# Side-chain choices for a nanobody against spinach lipid-transfer protein

How does a binder grip a surface that offers so little to hold? The site on spinach non-specific lipid-transfer protein is made of helices and adjoining loops rich in glycine, alanine and serine, with scattered larger nonpolar residues and a pair of lysines. Small side chains leave backbone exposed, so shape, hydrogen bonding and charge must all be weighed together.

The target sequence is: GITCGMVSSKLAPCIGYLKGGPLGGGCCGGIKALNAAAATTPDRKTACNCLKSAANAIKGINYGKAAGLPGMCGVHIPYAISPSTNCNAVH

The starting nanobody, 121 residues long, is: QVQLVESGGGLVQAGGSLRLSCTASGYTGIPDFMAWYRQAPGKERELVAAIFEDGDTNYADSVKGRFTISRDNTKNTVSLQMDSLKPEDTAVYYCNAFGWDERRGKFREFWGQGTQVTVSS

Predicted structure:
Amino acid sequence: GITCGMVSSKLAPCIGYLKGGPLGGGCCGGIKALNAAAATTPDRKTACNCLKSAANAIKGINYGKAAGLPGMCGVHIPYAISPSTNCNAVH
Amino acid sequence: QVQLVESGGGLVQAGGSLRLSCTASGYTGIPDFMAWYRQAPGKERELVAAIFEDGDTNYADSVKGRFTISRDNTKNTVSLQMDSLKPEDTAVYYCNAFGWDERRGKFREFWGQGTQVTVSS
């Protein structure tokens, strides 16, 4: 299953990019690994809630970059990564 | 009660070196992300270098080859070795740590107070 510790470690390389820096070399790999690990609806809901919680904790996120990041990495995420995302609607 | 305390800043001539250090005292576990940012007068804070739990690193293009970030996970200390310093490296340097706090069940981000680095020509 998915834990927020796993979400944190897999997506940490993306944080610098989301705050206006260069894209970290491990960022896309982390996104792909997390997407593959979220195999069930409960896993996807858990990942969503972890991402929502992370978005609430971090100041200075460029949400335009956050919206584009999954596509840059060739991954489809069926919800917005934001402090206000409705994770209950995730299937 | 987590505090990030920077040290090692100061005045140095161009071409010189400084080593910055920061300890995340009171942090339970190992931060997923530790980093140095800098802010020059009139400019936005920018990422200088980051180091992850697994030891991978990322550097701003302007410092690649001159700066080296490292971490000591036993003390939750991150260091920045700054060589071949240039006047444009003059800024306040801030330590940053981020990760999942298992005990509190939430993500937490922490910033240091900053340390001044001044590079004279």
């Amino acid at each position: 299953g998915i834990t927020c510790g796993m979400v944190s470690s897999k997506l940490a390389p993306c944080i610098g990019y989301l705050k206006g820096g260069p894209l970290g070399g491990g960022c896309c790999g982390g996104i792909k690994a997390l997407n593959a690990a979220a195999a069930t609806t409960p896993d996807r809901k858990t990942a969503c809630n972890c991402l929502k919680s992370a978005a609430n904790a971090i100041k200075g996120i460029n949400y335009g970059k956050a919206a584009g990041l999954p596509g840059m990495c060739g991954v489809h995420i069926p919800y917005a990564i934001s402090p206000s995302t409705n994770c209950n609607a995730v299937h | 009660q987590v505090q990030l305390v920077e040290s090692g800043g100061g005045l140095v001539q161009a071409g010189g070196s400084l080593r910055l250090s920061c300890t995340a005292s009171g942090y339970t576990g190992i931060p997923d992300f530790m980093a140095w940012y800098r802010q020059a007068p009139g400019k936005e804070r920018e990422l200088v270098a980051a180091i992850f739990e697994d030891g991978d690193t990322n550097y701003a293009d302007s410092v690649k080859g001159r700066f080296t970030i490292s971490r000591d996970n036993t003390k939750n200390t991150v260091s920045l070795q700054m060589d071949s310093l240039k006047p444009e490296d003059t800024a306040v340097y801030y330590c940053n740590a981020f990760g999942w706090d298992e005990r509190r069940g939430k993500f937490r981000e922490f910033w240091g107070q900053g340390t001044q680095v001044t590079v004279s020509s």

Nothing here is measured in a lab: every structure and outcome is a computed prediction. Residues are numbered sequentially along each chain, not by an antibody scheme. Every substitution is in the binder, and each trial is built on and compared with the parent, the best design up to that point.

1. The first trial pairs F52W in CDR2 with R108K in CDR3. F52 rests against target A12 and P13, while R108 only grazes target A57. In this variant, the predicted interaction with the target is greatly weakened, and no reliable pose emerges. Tryptophan may be too bulky for the spot, but the effects of the two substitutions cannot be separated.

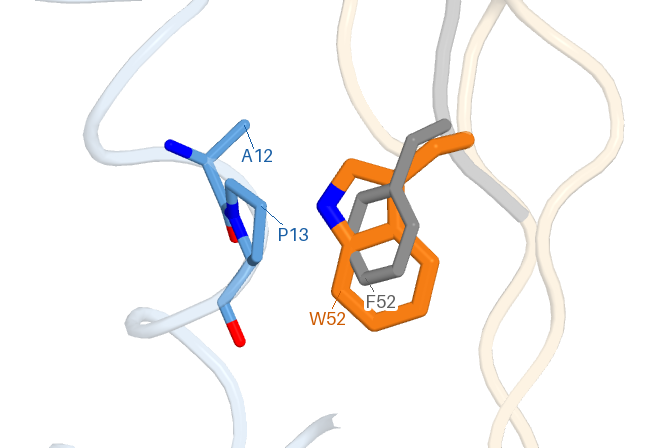
F52W beside target A12 and P13, with the old side chain in gray, the new one in orange and target residues in blue. Only one of the repeated predictions is pictured each time, with dashes for its possible hydrogen bonds; only those that persist from model to model count as bonds in the text.

2. E109M changes a CDR3 glutamate that forms a salt bridge with target K19, lies against I58 and hydrogen-bonds to the backbone of K59. Applied to this binder, it yields a much looser predicted binder of the target. The model cannot place the complex with confidence. Methionine has similar reach but no charge, so the lost polar bonds are the likely cost.

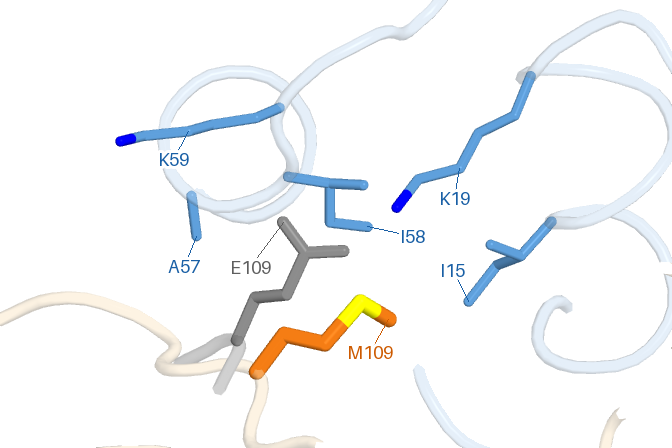
E109M with target I15, K19, A57, I58 and K59.

3. W100N replaces a CDR3 tryptophan that covers target C4 and G5. The computed verdict is sharply reduced binding, with no dependable pose. Glycine leaves an open patch of helix that a flat ring can lie on, and a small amide probably cannot cover it.

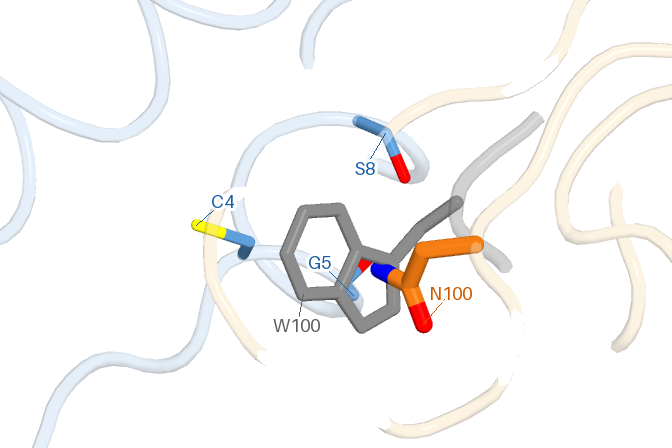
W100N with target C4, G5 and S8.

4. F107W enlarges a CDR3 ring that nestles among target C4, S8, C50, S53 and A54. The binder bearing it is predicted to engage the target far less tightly than the parent does. Its placement is uncertain, but a plausible reading is that this niche between helices has no room for the larger indole.

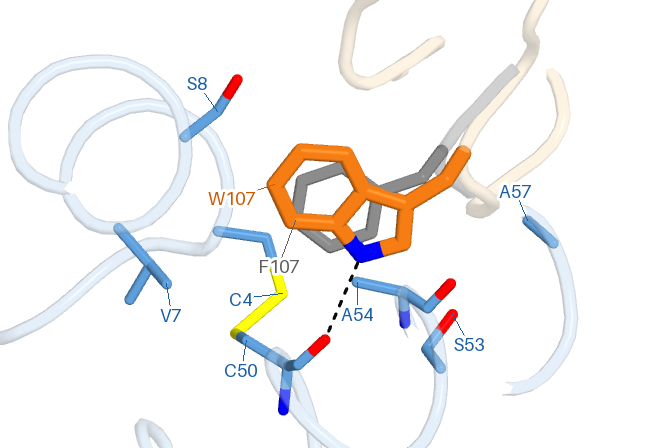
F107W with target C4, V7, S8, C50, S53, A54 and A57.

5. N58D and W100Y come together. N58, in CDR2, touches target G24, and W100 lies over target C4 and G5. In this variant, the modelled interaction is strengthened, and it becomes the parent. D58 stays on G24 and adds a hydrogen bond to the backbone of target G25. Y100 still covers C4 and G5, and its backbone now hydrogen-bonds to target S8, although framework L47 loses contact with target G16. The new bonds may explain the gain, but neither substitution can be credited alone.

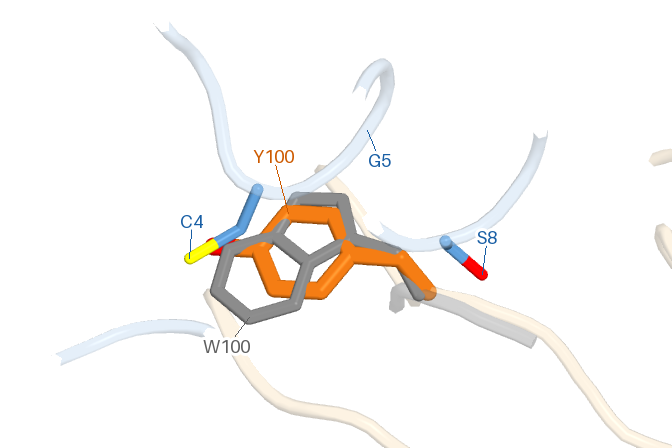
W100Y with target C4, G5 and S8.

6. D32Y alters a CDR1 aspartate that hydrogen-bonds to target S8 and sits against S8 and S9. It yields a far looser predicted binder, for which no trustworthy pose is found. A short carboxylate suits serine hydroxyls at close range, whereas tyrosine probably forfeits the bond and crowds the helix.

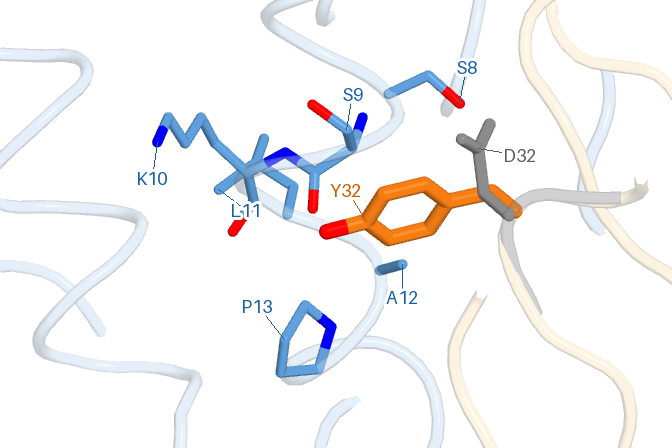
D32Y, with the variant laid onto the earlier design's pose, beside target S8, S9, K10, L11, A12 and P13.

7. F107Y adds a hydroxyl to the ring seated among target C4, S8, C50, S53 and A54. The computed verdict is greatly reduced binding, and the complex has no convincing arrangement. Even one extra polar group may be hard to accommodate in this niche.

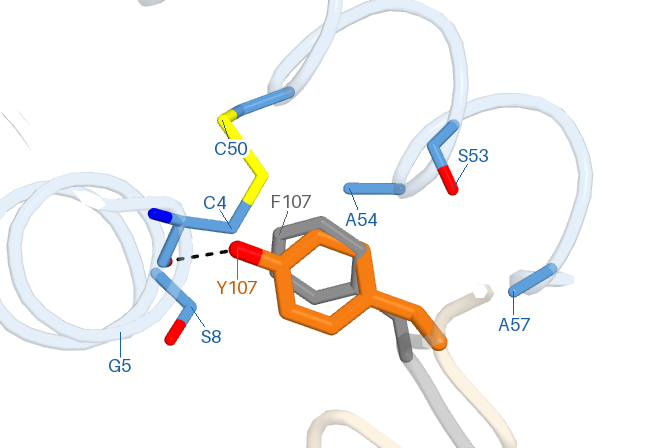
F107Y with target C4, G5, S8, C50, S53, A54 and A57.

8. F52Y makes the same chemical change to the ring on target A12 and P13. The binder bearing it is predicted to engage the target much more tightly than the parent does, and Y52 is carried forward. The tyrosine touches the same residues, so the contacts do not explain the gain. Aromatic rings generally stack well on proline, and this position may simply have space for a hydroxyl.

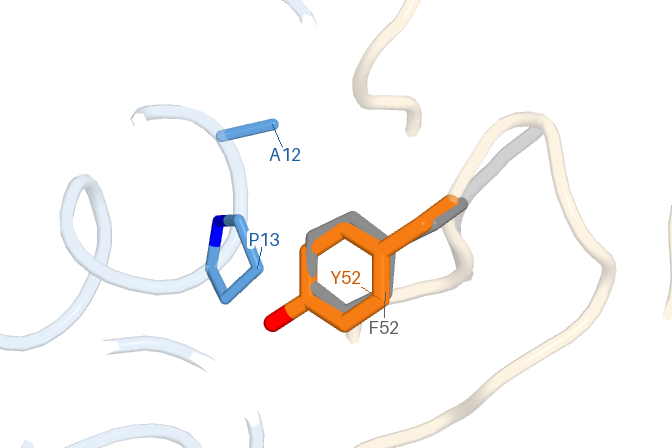
F52Y with target A12 and P13.

9. R108M removes the charge from a residue that just brushes target A57. In this variant, the predicted interaction is essentially preserved, and the parent stays. M108 is equally peripheral. This tolerance hints that F52W was the costlier substitution in trial 1, though R108K is untested alone.

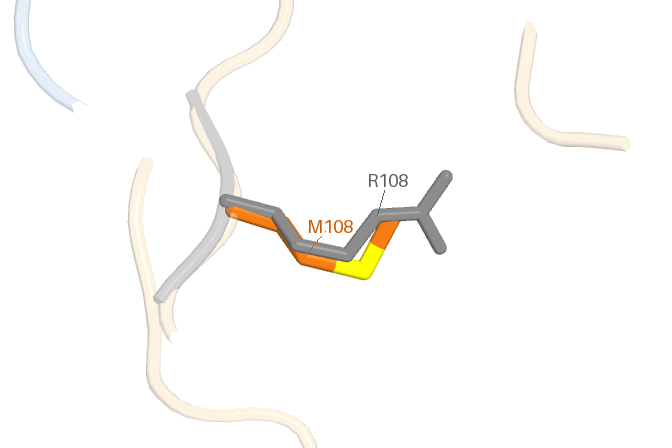
R108M, with no target residue close enough to be drawn.

10. F107G deletes the side chain held by target C4, S8, C50, S53 and A54. It yields a much looser binder in the prediction. G107 only skims target S53 and A57. Binder F98 picks up contact with target A54, but Y100 loses its backbone bond to target S8. Emptying the niche probably removes an anchor for the whole loop.

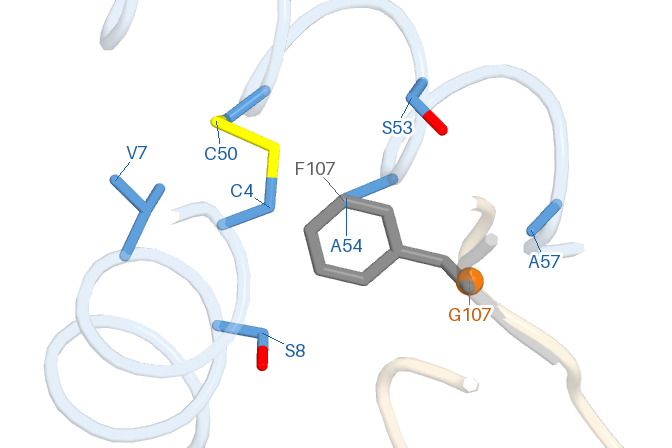
F107G with target C4, V7, S8, C50, S53, A54 and A57.

11. G99Q adds a side chain to a CDR3 position that scarcely meets target S8. The computed verdict is reduced binding. Q99 makes no better contact, and neighboring Y100 loses its backbone bond to S8. Glycine permits backbone angles that other residues disfavor, and the loop may rely on them.

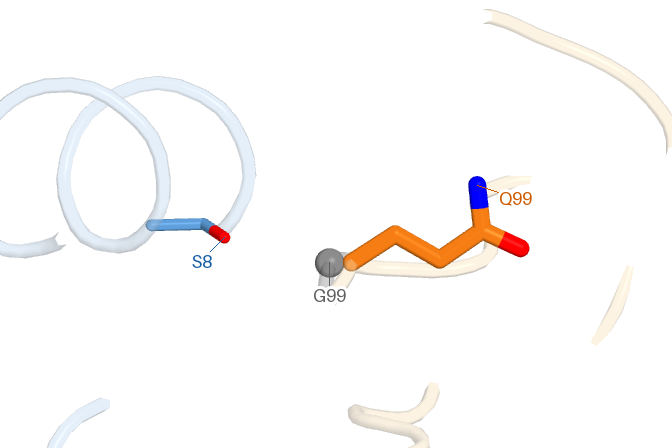
G99Q with target S8.

12. E109Q neutralizes the glutamate that engages target K19, I58 and K59, while keeping its shape. The binder bearing it is expected to hold the target far less tightly than the parent does. Q109 hydrogen-bonds to K19, but the salt bridge and the I58 and K59 contacts disappear, and binder F33 comes away from target I15. Taken with E109M, this suggests that the negative charge itself matters.

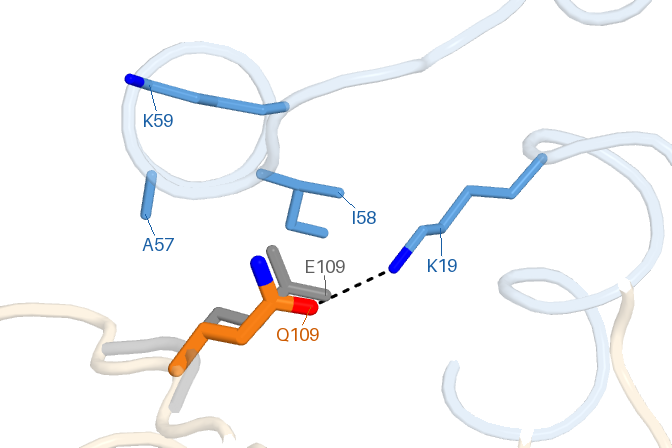
E109Q with target K19, A57, I58 and K59.

13. G99I puts a branched, nonpolar side chain on the glycine at the margin of target S8. In this variant, the modelled interaction is weakened. I99 hardly reaches S8, and the Y100 backbone bond to that serine is again lost. Polar and nonpolar replacements share this effect, which points to loop geometry as the likely cause.

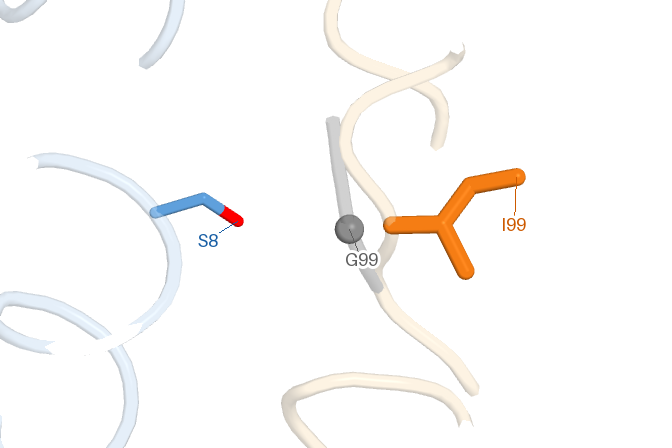
G99I with target S8.

14. E109D shortens the acid that bridges to target K19 and contacts I58 and the K59 backbone. It yields a tighter predicted binder and becomes the parent. D109 gives up I58 but keeps the salt bridge and the bond to the K59 backbone. It also rests against K59 and hydrogen-bonds to it through its own backbone, while binder N96 gains a hydrogen bond to target K19. The shorter side chain seems to draw the loop closer without sacrificing charge.

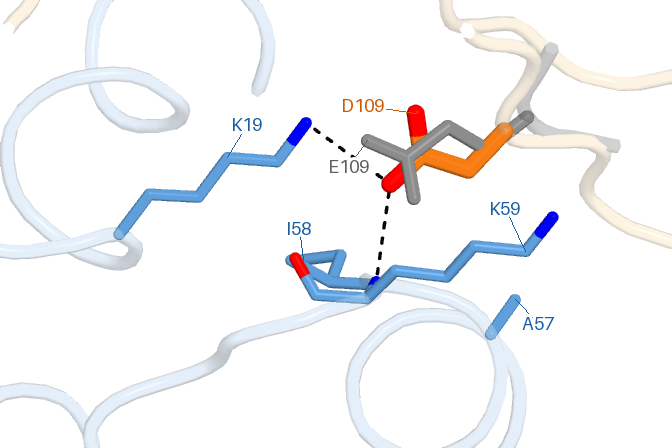
E109D with target K19, A57, I58 and K59.

15. F107Y is tried on a parent that now carries Y52 and D109, with F107 still among target C4, S8, C50, S53 and A54. The computed verdict is sharply reduced binding. Y107 keeps those contacts and even hydrogen-bonds to the C4 backbone, but binder F33 loses target A12 and Y100 loses its backbone bond to target S8. Fitting the hydroxyl apparently shifts the binder, so a new hydrogen bond can cost more than it earns.

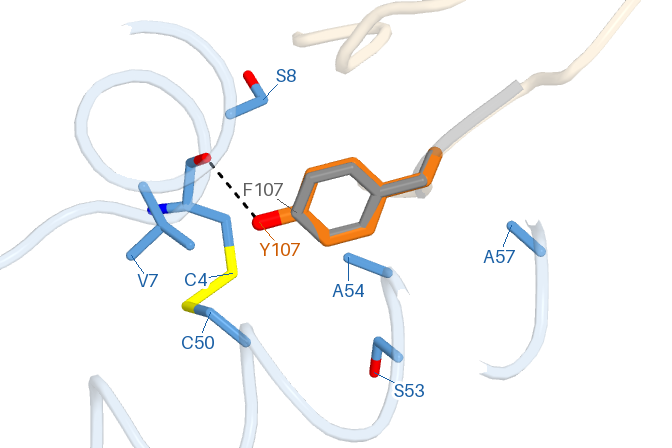
F107Y with target C4, V7, S8, C50, S53, A54 and A57.

16. D109W puts a large aromatic in place of the aspartate bonded to target K19 and K59. The binder bearing it is predicted to engage the target far less tightly than the parent does, and no credible pose results. As with methionine and glutamine, the missing charge is the probable cause, perhaps compounded here by bulk.

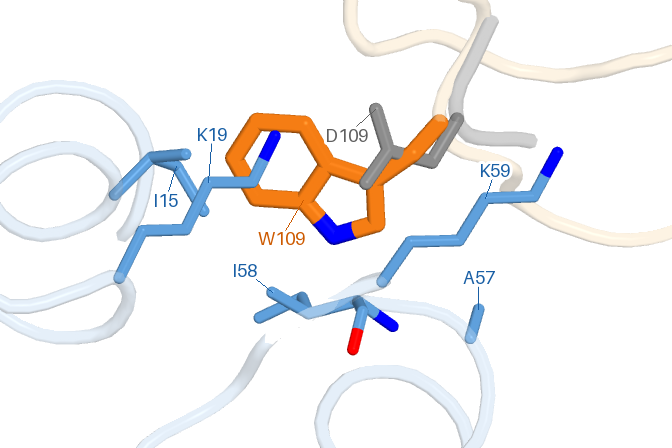
D109W, with the variant laid onto the earlier design's pose, beside target I15, K19, A57, I58 and K59.

17. F33N replaces a CDR1 ring lying on target A12 and I15. In this variant, the predicted interaction is greatly weakened. N33 retains only A12, and binder D32 loses its hold on target S8 and S9. Binder E53 gains a hydrogen bond to target S9 and F107 reaches target V7, but these do not compensate. The ring probably both covers a nonpolar patch and positions its neighbor.

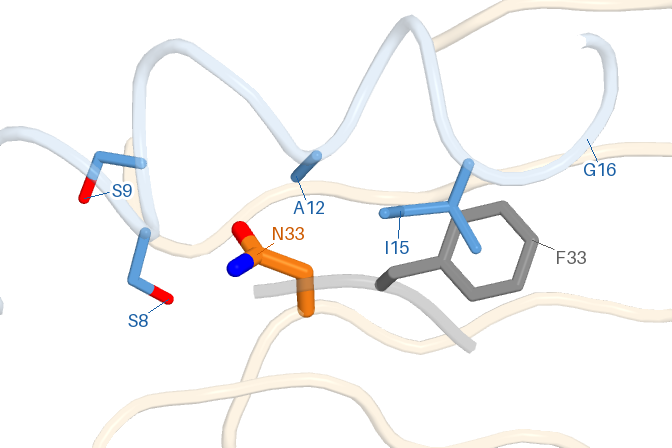
F33N with target S8, S9, A12, I15 and G16.

The best design comes from trial 14 and carries F52Y, N58D, W100Y and E109D. Its interface is modelled with confidence, and its predicted binding is far better than that of the starting nanobody.

Its sequence is: QVQLVESGGGLVQAGGSLRLSCTASGYTGIPDFMAWYRQAPGKERELVAAIYEDGDTDYADSVKGRFTISRDNTKNTVSLQMDSLKPEDTAVYYCNAFGYDERRGKFRDFWGQGTQVTVSS

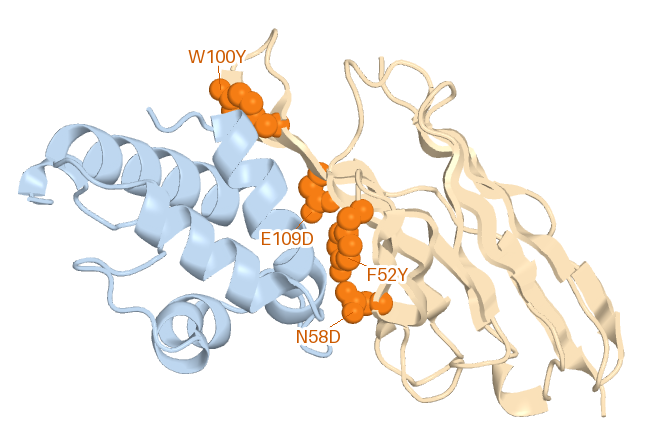
The whole final complex, with the target in pale blue, the binder in pale orange and side chains that differ from the start as orange spheres.

Against this target, the predictions favor well-fitted aromatic rings on the helices. Binder position 107 prefers phenylalanine in the niche around target C4, C50 and A54, where tyrosine, tryptophan and glycine all fare badly. Phenylalanine at 33 covers target A12 and I15, tyrosine at 52 suits target P13, and position 100 appears to need a ring over target C4 and G5. Binder F98, on target I15 and I58, and W111, on target K19 and K59, also contribute contacts but are never varied.

Around these rings, the predictions favor short acids. Aspartate at 109 pairs with target K19 and bonds to K59, and aspartate at 32 bonds to target S8. Aspartate at 58 reaches the target G25 backbone, though its benefit is not isolated. Position 99 does best as glycine, while 108 tolerates methionine. The changes to avoid are neutralizing 109, adding bulk at 32, 99 or 107, and trading the rings at 33 or 100 for a small polar side chain.